# Fitting an antibody Fv to a helical face of 4a-hydroxytetrahydrobiopterin dehydratase

## The starting design and how it sat

The target was a bacterial 4a-hydroxytetrahydrobiopterin dehydratase, an enzyme that helps recycle a pterin cofactor. The binder was an antibody Fv, a heavy-chain and a light-chain variable domain. Residues are numbered sequentially along each chain, not by an antibody scheme.

Target sequence: MQWNEKDKSISKTFEFNSYLDGIDFVNEIANLAEQENHHPDITIGYCKVTITLTTHDAGEITEKDYRLAKLIDDLRG

Starting design: VH: DVKLVESGGGLVKLGGSLKLSCAASGFSSNVLLLSWVRQTPEKRLELVATIYDDGFILYHPDTMKGRFTISRDNAKNTLYLQMSSLKSEDTALYYCARLKASLGFGFDYWGQGTTLTVSS VL: DVVMTQTPLSLPVSLGDPASISCRSSQSLVLSNGNTRLHWYLQKPGQSPKLLIYKVSERASGVPDKFSGSGSGTDFTLKISRVEAEDQGVYFCSQALQFPITFGGGTKLEIK

Backbone model:
Amino acid sequence: MQWNEKDKSISKTFEFNSYLDGIDFVNEIANLAEQENHHPDITIGYCKVTITLTTHDAGEITEKDYRLAKLIDDLRG
Amino acid sequence: DVKLVESGGGLVKLGGSLKLSCAASGFSSNVLLLSWVRQTPEKRLELVATIYDDGFILYHPDTMKGRFTISRDNAKNTLYLQMSSLKSEDTALYYCARLKASLGFGFDYWGQGTTLTVSS
Amino acid sequence: DVVMTQTPLSLPVSLGDPASISCRSSQSLVLSNGNTRLHWYLQKPGQSPKLLIYKVSERASGVPDKFSGSGSGTDFTLKISRVEAEDQGVYFCSQALQFPITFGGGTKLEIK
């Protein structure tokens, strides 16, 4: 349930009851990313979605990463 | 039980100042986004400001010309609106409301509101 | 700012009849994935607004299925299949495509 920090990034894996629920979540994250002009790396597994955030221009974690992470958590509940 | 309870409203003269408060209670998890929304005497709803749980201001309109400052204290679960240089158009019922990303940025909980009346 | 325009401003309805409220936005509310951040609120007499419909057609928790929303792009409709006394109040549409979130001027629904 918490974002793990390592290698100048934060990441979290979300689990779903179905594969398509994970895809819907990815689409919602895409909308947030465009709104905030800040885009995560997304890995889609079977009923799992892993989100990795870093600020590429800075080469490190910034407040943009933490704010988008909070919005992504807020999508779930 | 989830509650948002506004307070601090009243009658204030033109150019005066007032601080509104909103106590949040009963939420099972962190309240990420809180807003002040006002309803004018003409019944129009207007977003006043929106703030993150960490104090970062998501929205603050230039039309208030820096007269209003939103803040919050998570230790007290309280949202604030500091208002100064009050004008007649600031007369309204001020609501505290929770904004949720999962609802497409809809307001799912509202307080009862606190009334500000600005008189000459 | 996105301007939201509601019609009618006043809607007298006979008990048990259907009702329909229109909302139009000054620009398209459709996001790139097809989702639309258009919401409806009901403010009953003497109460604060309450979320009724979100994302065009999704009913908020506890909202009966007599309320339905539809529309796309710039034109949206809230329908009530059978109006009852407890449905009286002011209905607001709202967009959350971009900040500031803006509201329509409201439609007052009354039993005539």
């Amino acid at each position: 349930m918490q974002w793990n920090e390592k290698d100048k990034s934060i990441s979290k894996t979300f689990e779903f009851n179905s594969y398509l629920d994970g895809i819907d979540f990815v689409n919602e994250i895409a909308n947030l990313a465009e709104q905030e002009n800040h885009h995560p790396d997304i890995t889609i597994g079977y009923c799992k979605v892993t989100i990795t955030l870093t600020t590429h221009d800075a080469g490190e974690i910034t407040e943009k990463d933490y704010r988008l992470a909070k919005l992504i958590d807020d999508l779930r509940g | 039980d989830v509650k948002l309870v506004e307070s601090g409203g009243g009658l204030v003269k033109l150019g005066g100042s007032l601080k509104l408060s909103c106590a949040a209670s009963g939420f099972s998890s962190n309240v990420l986004l809180l807003s002040w929304v006002r309803q004018t005497p003409e019944k129009r709803l207007e977003l006043v400001a929106t703030i993150y749980d960490d104090g970062f201001i998501l929205y603050h309109p230039d039309t208030m010309k820096g007269r209003f400052t939103i803040s919050r204290d998570n230790a007290k679960n309280t949202l604030y609106l500091q208002m100064s240089s009050l004008k007649s158009e600031d007369t309204a019922l001020y609501y505290c409301a929770r904004l949720k990303a999962s609802l497409g940025f809809g307001f799912d909980y509202w307080g009862q509101g606190t009334t500000l009346t600005v008189s000459s | 700012d996105v301007v939201m325009t509601q019609t009618p401003l006043s809607l007298p309805v006979s008990l048990g009849d259907p009702a329909s409220i229109s909302c139009r936005s000054s620009q398209s509310l459709v996001l790139s994935n097809g989702n639309t951040r258009l919401h409806w609120y009901l403010q009953k007499p003497g109460q604060s607004p309450k979320l009724l419909i979100y994302k065009v057609s999704e009913r908020a928790s506890g909202v009966p299925d007599k309320f339905s929303g539809s529309g796309s792009g710039t034109d949206f409709t809230l329908k009530i299949s059978r109006v009852e006394a407890e449905d009286q109040g002011v209905y607001f549409c709202s967009q959350a495509l971009q900040f500031p979130i803006t509201f329509g001027g409201g439609t007052k629904l009354e039993i005539k």

Structures and outcomes alike were computed, not measured: each verdict came from a model's judgment of the interface, and no assay tested binding.

The modelled site was mostly two stretches of helix, one running from target Asn27 to Glu36 and the other from Glu63 to Arg76, with Gly77 just beyond. The heavy chain covered the second helix. Its Leu32 lay against target Lys70, Leu71 and Asp74, and Tyr52 against Arg67 and Leu71. Asp53 and Asp54 both formed salt bridges with Lys70, though Asp54 also sat near the like-charged Glu63. In the third heavy-chain loop, Lys100 paired with Asp74, the Ala101 backbone hydrogen-bonded to Asp74, and Phe105 rested on Leu32, Gln35 and Leu71. The light chain used its first loop, Leu31 to Arg37, to reach the first helix through contacts with Asn27, Glu28, Asn31 and Gln35.

## Heavy-chain leucine 32 to phenylalanine, serine 102 to leucine

This variant was predicted to strongly destabilize the complex, so the parent sequence stayed as it was. In the parent, Leu32 touched target Lys70, Leu71 and Asp74, while Ser102 touched Leu75. The model did not settle on a reliable placement for the variant, so its new contacts cannot be read. Perhaps the bulkier side chains crowded a close-fitting surface, but the two swaps were not separated.

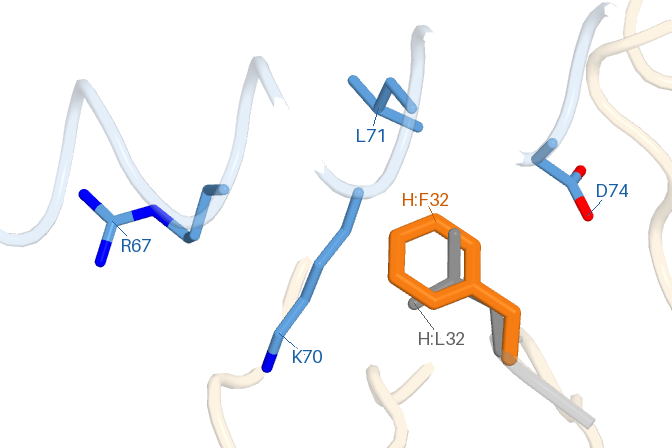
Heavy-chain leucine 32 to phenylalanine, laid onto the earlier pose, near target Arg67, Lys70, Leu71 and Asp74; the old side chain is gray, the new one orange and the target blue. Each close-up shows one of several predicted models, with close polar atoms joined by dashes; the text follows the consensus of the predictions, so the two can differ.

## Heavy-chain aspartate 53 to glutamate, aspartate 54 to threonine

Together these swaps were predicted to destabilize the complex severely, and neither was kept. Both aspartates had paired with target Lys70. Glutamate preserved the negative charge at 53 on a longer side chain; threonine removed it at 54, along with the like-charge proximity to Glu63. Losing one of two charges facing the lysine may have mattered, but the variant had no dependable pose to show it.

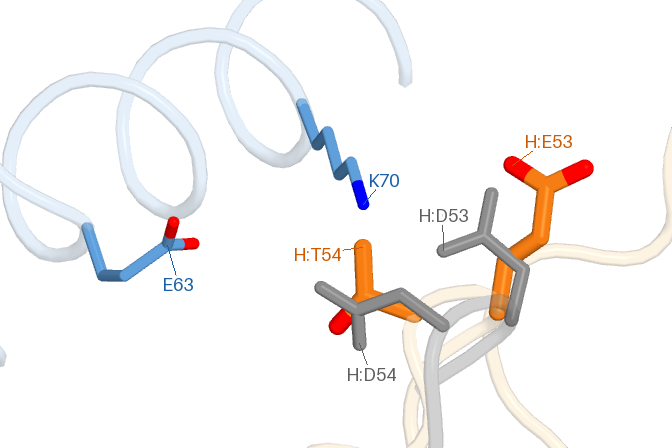
Heavy-chain aspartate 53 to glutamate and aspartate 54 to threonine, laid onto the earlier pose, near target Glu63 and Lys70.

## Heavy-chain leucine 58 to tyrosine, serine 102 to arginine

The pair was predicted to stabilize the complex, and both swaps entered the parent sequence. Leu58 had made no steady contact with the target. Tyr58 formed hydrogen bonds to target Gln35 and Glu36 and lay against Glu36. Arg102 kept the contact with Leu75, and its backbone gained a hydrogen bond to the backbone of Asp74. A plausible reason is that tyrosine offered this polar patch a hydroxyl that leucine lacks, although the variant did not divide the benefit between the two positions.

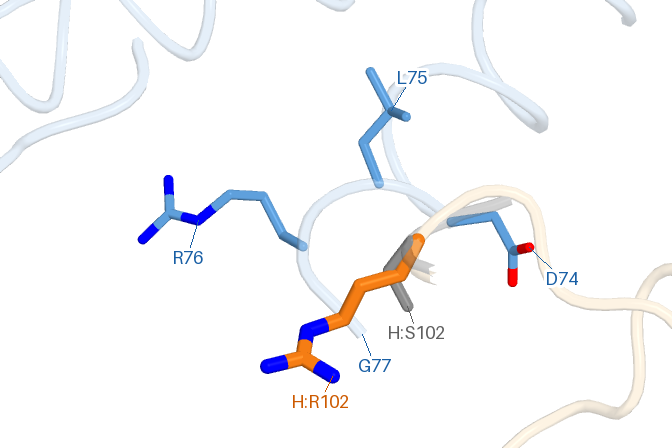
Heavy-chain serine 102 to arginine, near target Asp74, Leu75, Arg76 and Gly77.

## Light-chain arginine 37 to tyrosine

Made alone, this swap was predicted to destabilize the complex by a large margin, and the parent sequence kept its arginine. Arg37 had hydrogen-bonded to target Gln35. Tyrosine is uncharged and has fewer hydrogen-bonding groups, which may make it a poorer partner here. No trustworthy pose emerged, so what replaced the old contact is unknown.

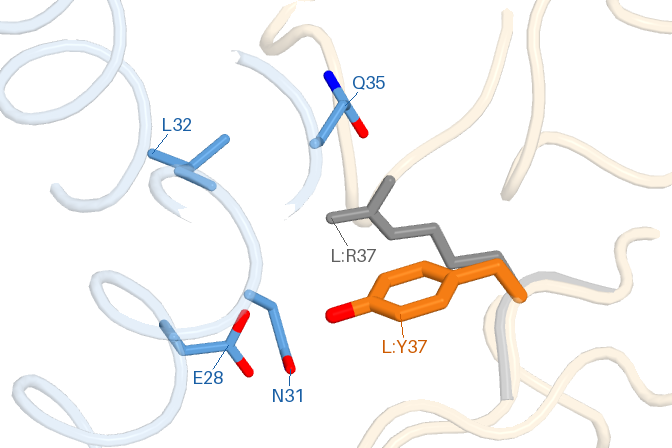
Light-chain arginine 37 to tyrosine, laid onto the earlier pose, near target Glu28, Asn31, Leu32 and Gln35.

## Heavy-chain alanine 101 to valine

This single swap was predicted to stabilize the complex and was carried forward. Ala101 had touched only target Asp74, to which its backbone also hydrogen-bonded. Val101 kept that bond and extended its contacts to Leu32, Leu71 and Leu75. The likely gain was extra nonpolar surface set among leucines. Nearby, Tyr58 gained contact with Leu71 as Phe105 lost it.

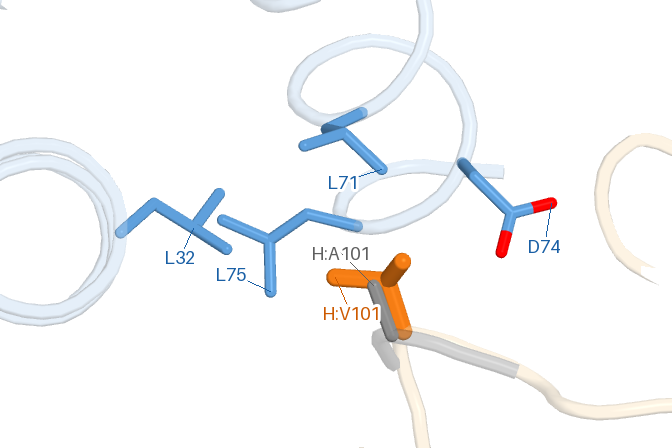
Heavy-chain alanine 101 to valine, near target Leu32, Leu71, Asp74 and Leu75.

## Heavy-chain aspartate 53 to serine, tyrosine 58 to aspartate, light-chain asparagine 33 to phenylalanine

The triple variant was predicted to destabilize the complex strongly, leaving the parent sequence unchanged. Ser53 lost the salt bridge to target Lys70 and scarcely reached it, and the unchanged Asp54 lost its own salt bridge there too. Asp58 held none of Tyr58's contacts with Gln35, Glu36 and Leu71. Phe33 did contact Asn27 and Ala30, and its backbone hydrogen-bonded to Asn31, but the side-chain hydrogen bonds of Asn33 were gone. Weakened charge pairing at Lys70 is one likely contributor; the three effects cannot be untangled.

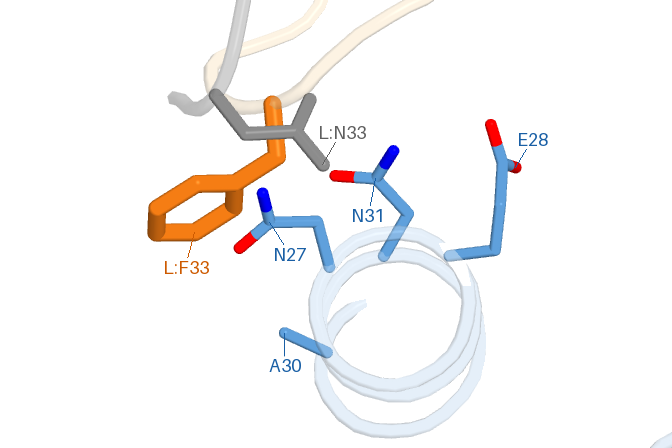
Light-chain asparagine 33 to phenylalanine, near target Asn27, Glu28, Ala30 and Asn31.

## Heavy-chain tyrosine 52 to glutamine, light-chain leucine 31 to valine

This variant was predicted to destabilize the complex, and the parent sequence stood. Tyr52 had covered target Arg67 and Leu71. Gln52 hydrogen-bonded to the Arg67 backbone but gave up Leu71, a trade that probably suited the nonpolar leucine poorly. Val31 still touched Asn31, as Leu31 had. Elsewhere, Asp54 lost its salt bridge to Lys70, and Tyr58 lost its hydrogen bond to Gln35. The share owed to each swap remains open.

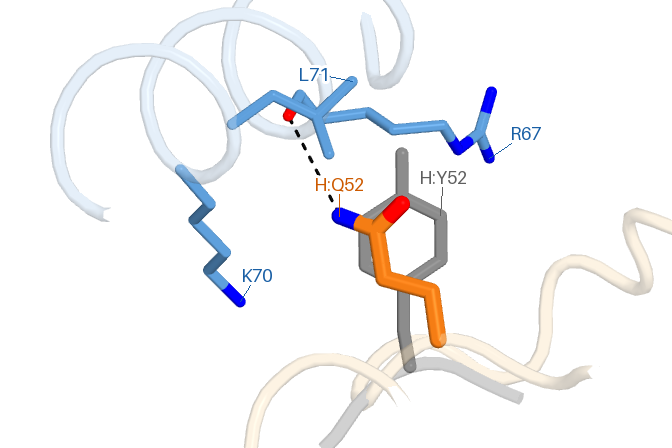
Heavy-chain tyrosine 52 to glutamine, near target Arg67, Lys70 and Leu71.

## Heavy-chain valine 101 to alanine, arginine 102 to serine

Returning both positions to their original residues was predicted to destabilize the complex, so valine and arginine remained. Ala101 kept its backbone hydrogen bond to target Asp74 and its contact with Leu75, but lost Leu32 and Leu71. Ser102 held the same listed contacts as Arg102. The smaller nonpolar surface at 101 is the likelier explanation, though the paired test does not prove it.

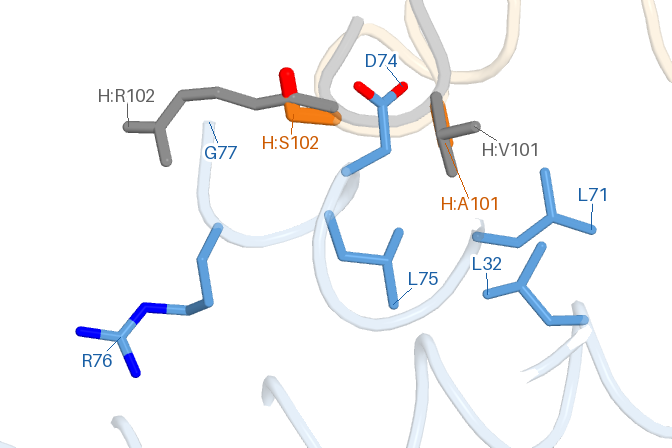
Heavy-chain valine 101 to alanine and arginine 102 to serine, near target Leu32, Leu71, Asp74, Leu75, Arg76 and Gly77.

## Heavy-chain aspartate 54 to glycine, tyrosine 58 to leucine, light-chain leucine 31 to arginine

A large predicted destabilization followed from this combination, and none of it was adopted. The parent residues had given a salt bridge to target Lys70 from Asp54, hydrogen bonds to Gln35 and Glu36 from Tyr58, and contact with Asn31 from Leu31. Glycine and leucine could not supply those polar side-chain interactions, which may have contributed. Without a credible pose, the role of Arg31 cannot be judged.

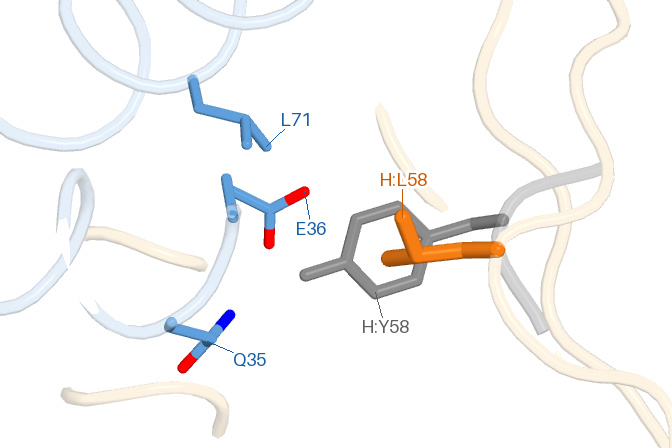
Heavy-chain tyrosine 58 to leucine, laid onto the earlier pose, near target Gln35, Glu36 and Leu71.

## Heavy-chain tyrosine 52 to phenylalanine, phenylalanine 56 to tyrosine, light-chain asparagine 33 to tyrosine

This trio was predicted to stabilize the complex, and all three swaps joined the parent sequence. Phe52 kept target Arg67 and Leu71 and added Lys70. Tyr56 stayed against Arg67, as Phe56 had. Tyr33 exchanged asparagine's hydrogen bonds for contact with Asn27, Ala30 and Asn31. Keeping an aromatic, less polar side chain beside Leu71 may have helped at 52, but no swap can claim the gain alone.

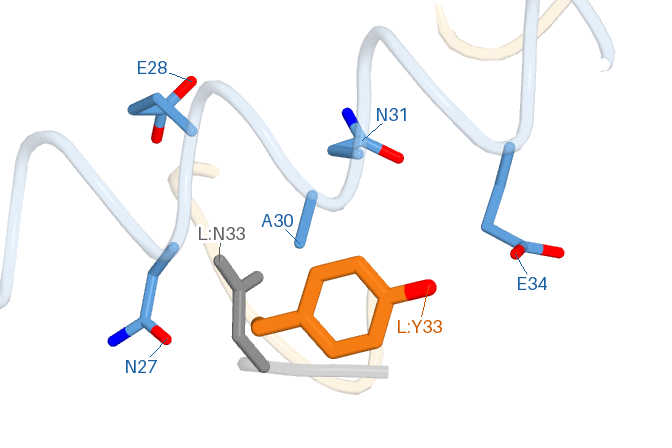
Light-chain asparagine 33 to tyrosine, near target Asn27, Glu28, Ala30, Asn31 and Glu34.

## Heavy-chain aspartate 53 to tyrosine

On its own, this swap was predicted to destabilize the complex, and aspartate was retained. Asp53 had touched target Lys70 and formed a salt bridge with it; Tyr53 only grazed the lysine. The lost negative charge is the simplest explanation. Tyr58 also lost its hydrogen bond to Gln35, while Asp54 no longer sat close to Glu63.

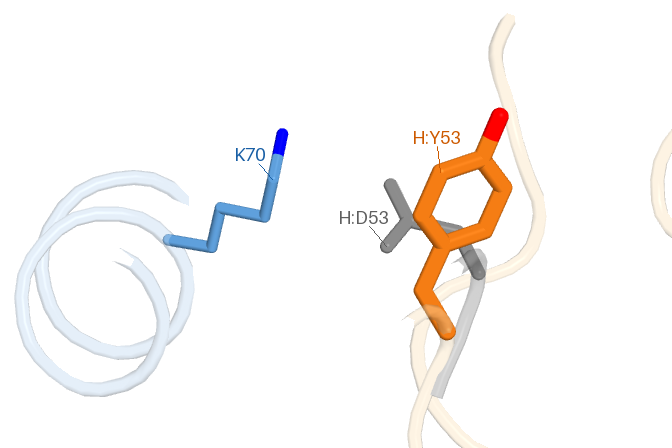
Heavy-chain aspartate 53 to tyrosine, near target Lys70.

## Heavy-chain tyrosine 58 to leucine

Tested by itself, this swap was predicted to destabilize the complex, and tyrosine stayed. The hydrogen bonds to target Gln35 and Glu36 disappeared, leaving Leu58 with only a marginal touch on Glu36. Leucine's nonpolar side chain cannot hydrogen-bond, which probably explains the poor match to this polar patch.

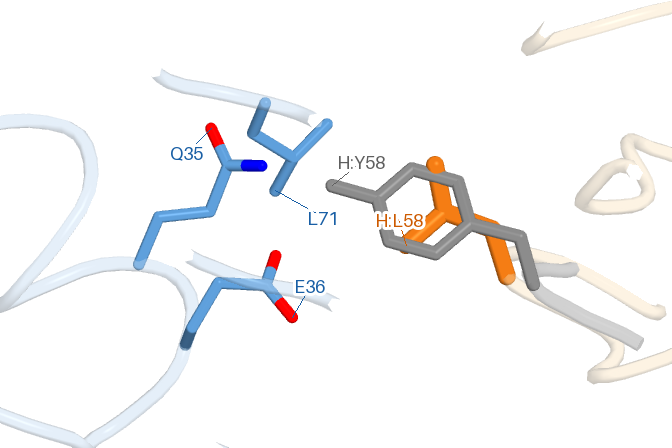
Heavy-chain tyrosine 58 to leucine, near target Gln35, Glu36 and Leu71.

## Heavy-chain valine 101 to alanine, light-chain tyrosine 33 to asparagine, arginine 37 to tyrosine

The combination was predicted to destabilize the complex greatly, and the parent sequence was unchanged. Ala101 lost target Leu32, Leu71 and Leu75. Asn33 regained a hydrogen bond to Asn31 but dropped the broader contacts of Tyr33. Tyr37 rested on Gln35 without Arg37's hydrogen bond. Reduced nonpolar contact at 101 probably contributed, but the variant cannot rank the three losses.

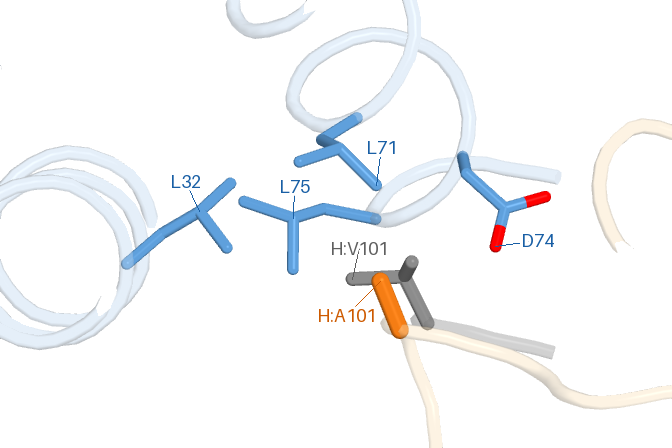
Heavy-chain valine 101 to alanine, near target Leu32, Leu71, Asp74 and Leu75.

## Heavy-chain leucine 99 to phenylalanine, light-chain leucine 31 to alanine, tyrosine 33 to valine

These swaps were jointly predicted to cause a large destabilization, and all were dropped. Ala31 barely met target Asn31, and Val33 lost Tyr33's steady contacts with Asn27, Ala30 and Asn31. The smaller light-chain side chains likely covered less of the helix. Phe99 had no steady contact, but Leu99 had offered little either. The individual contributions remain unresolved.

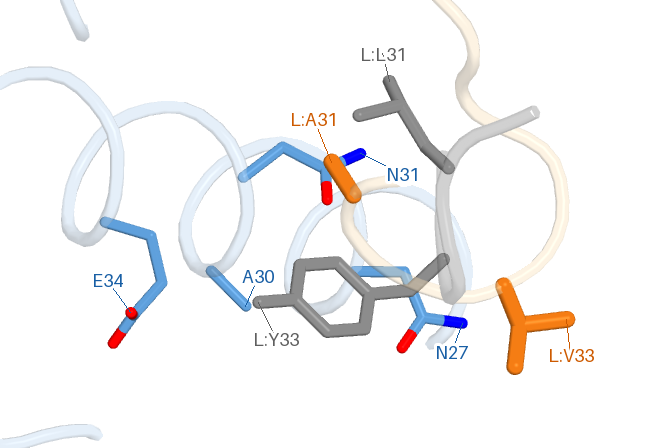
Light-chain leucine 31 to alanine and tyrosine 33 to valine, near target Asn27, Ala30, Asn31 and Glu34.

## Heavy-chain phenylalanine 105 to proline

This lone swap was predicted to destabilize the complex, so phenylalanine was kept. Phe105 had rested on target Leu32 and Gln35; Pro105 made no steady contact. Proline's smaller, non-aromatic side chain probably left that surface less covered. A new hydrogen bond from the Lys100 side chain to the Gly77 backbone did not offset the loss in the prediction.

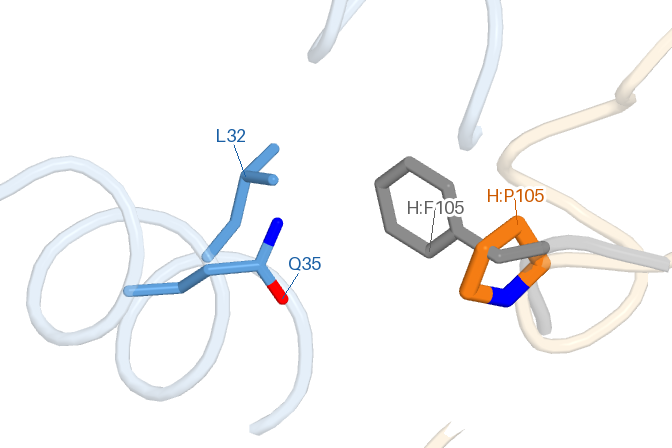
Heavy-chain phenylalanine 105 to proline, near target Leu32 and Gln35.

## Heavy-chain aspartate 53 to threonine

Although it was a single swap, this one was predicted to destabilize the complex strongly, and the parent sequence kept Asp53. The binder's pose shifted, and Thr53 had no steady target contact in place of the salt bridge to Lys70. Val101 also lost Leu32 and Leu71, and Tyr33 lost Ala30. Threonine's lack of charge is a reasonable cause, but the contacts do not explain why it fared worse than tyrosine.

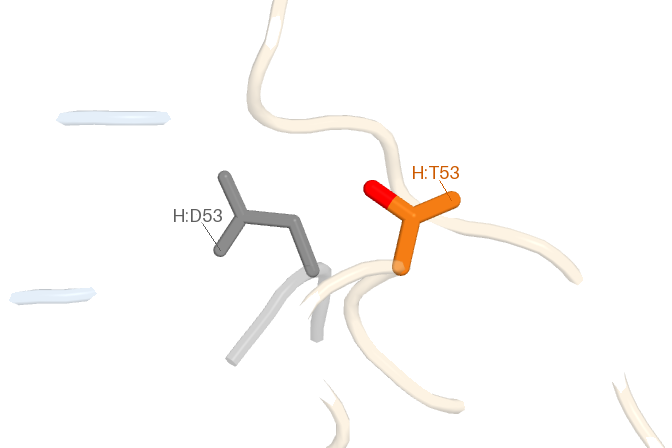
Heavy-chain aspartate 53 to threonine, with the old binder laid onto the new pose; no target residue is close enough to be drawn.

## The design that came out ahead

The overall best was the variant that brought in Phe52, Tyr56 and light-chain Tyr33, on top of the earlier heavy-chain Tyr58, Val101 and Arg102. It was predicted to be far more stable in complex than the starting design.

Final design: VH: DVKLVESGGGLVKLGGSLKLSCAASGFSSNVLLLSWVRQTPEKRLELVATIFDDGYIYYHPDTMKGRFTISRDNAKNTLYLQMSSLKSEDTALYYCARLKVRLGFGFDYWGQGTTLTVSS VL: DVVMTQTPLSLPVSLGDPASISCRSSQSLVLSYGNTRLHWYLQKPGQSPKLLIYKVSERASGVPDKFSGSGSGTDFTLKISRVEAEDQGVYFCSQALQFPITFGGGTKLEIK

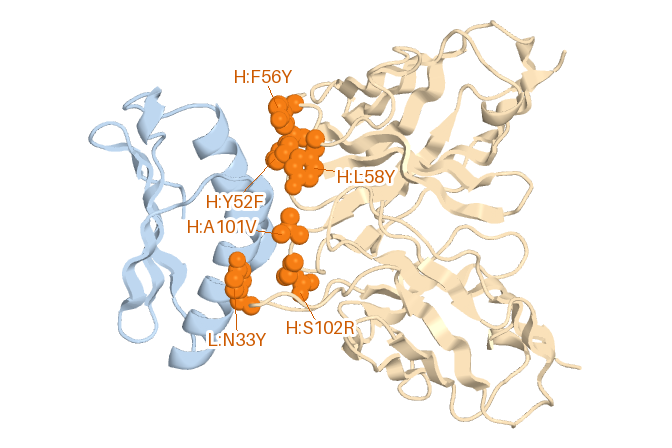
The whole final complex, with the target pale blue, the binder pale orange and the side chains that differ from the start shown as orange spheres.

## What this target wants from a binder

The predictions favor a negative charge facing target Lys70. Heavy-chain Asp53 has the firmest support: tyrosine and threonine each fared worse alone. Asp54 probably helps, but it was replaced only alongside other swaps.

Among target Leu32, Leu71 and Leu75, they favor a compact nonpolar side chain larger than alanine. Valine 101 improved the outcome alone, and both later returns to alanine, made in company, fared worse. Phe105 should stay rather than become proline. An aromatic residue at 52 looks preferable to glutamine, with phenylalanine the current choice, though neither swap there was isolated.

Beside target Gln35 and Glu36, the predictions favor heavy-chain Tyr58, whose hydrogen bonds leucine could not replace, and light-chain Arg37, which tyrosine replaced poorly. On the first helix, light-chain Tyr33 gives broad contact, but its value was never separated from its companions; the same doubt covers Leu31, Tyr56 and Arg102. The changes to avoid first are uncharged residues at heavy-chain 53, leucine at 58, proline at 105 and tyrosine at light-chain 37.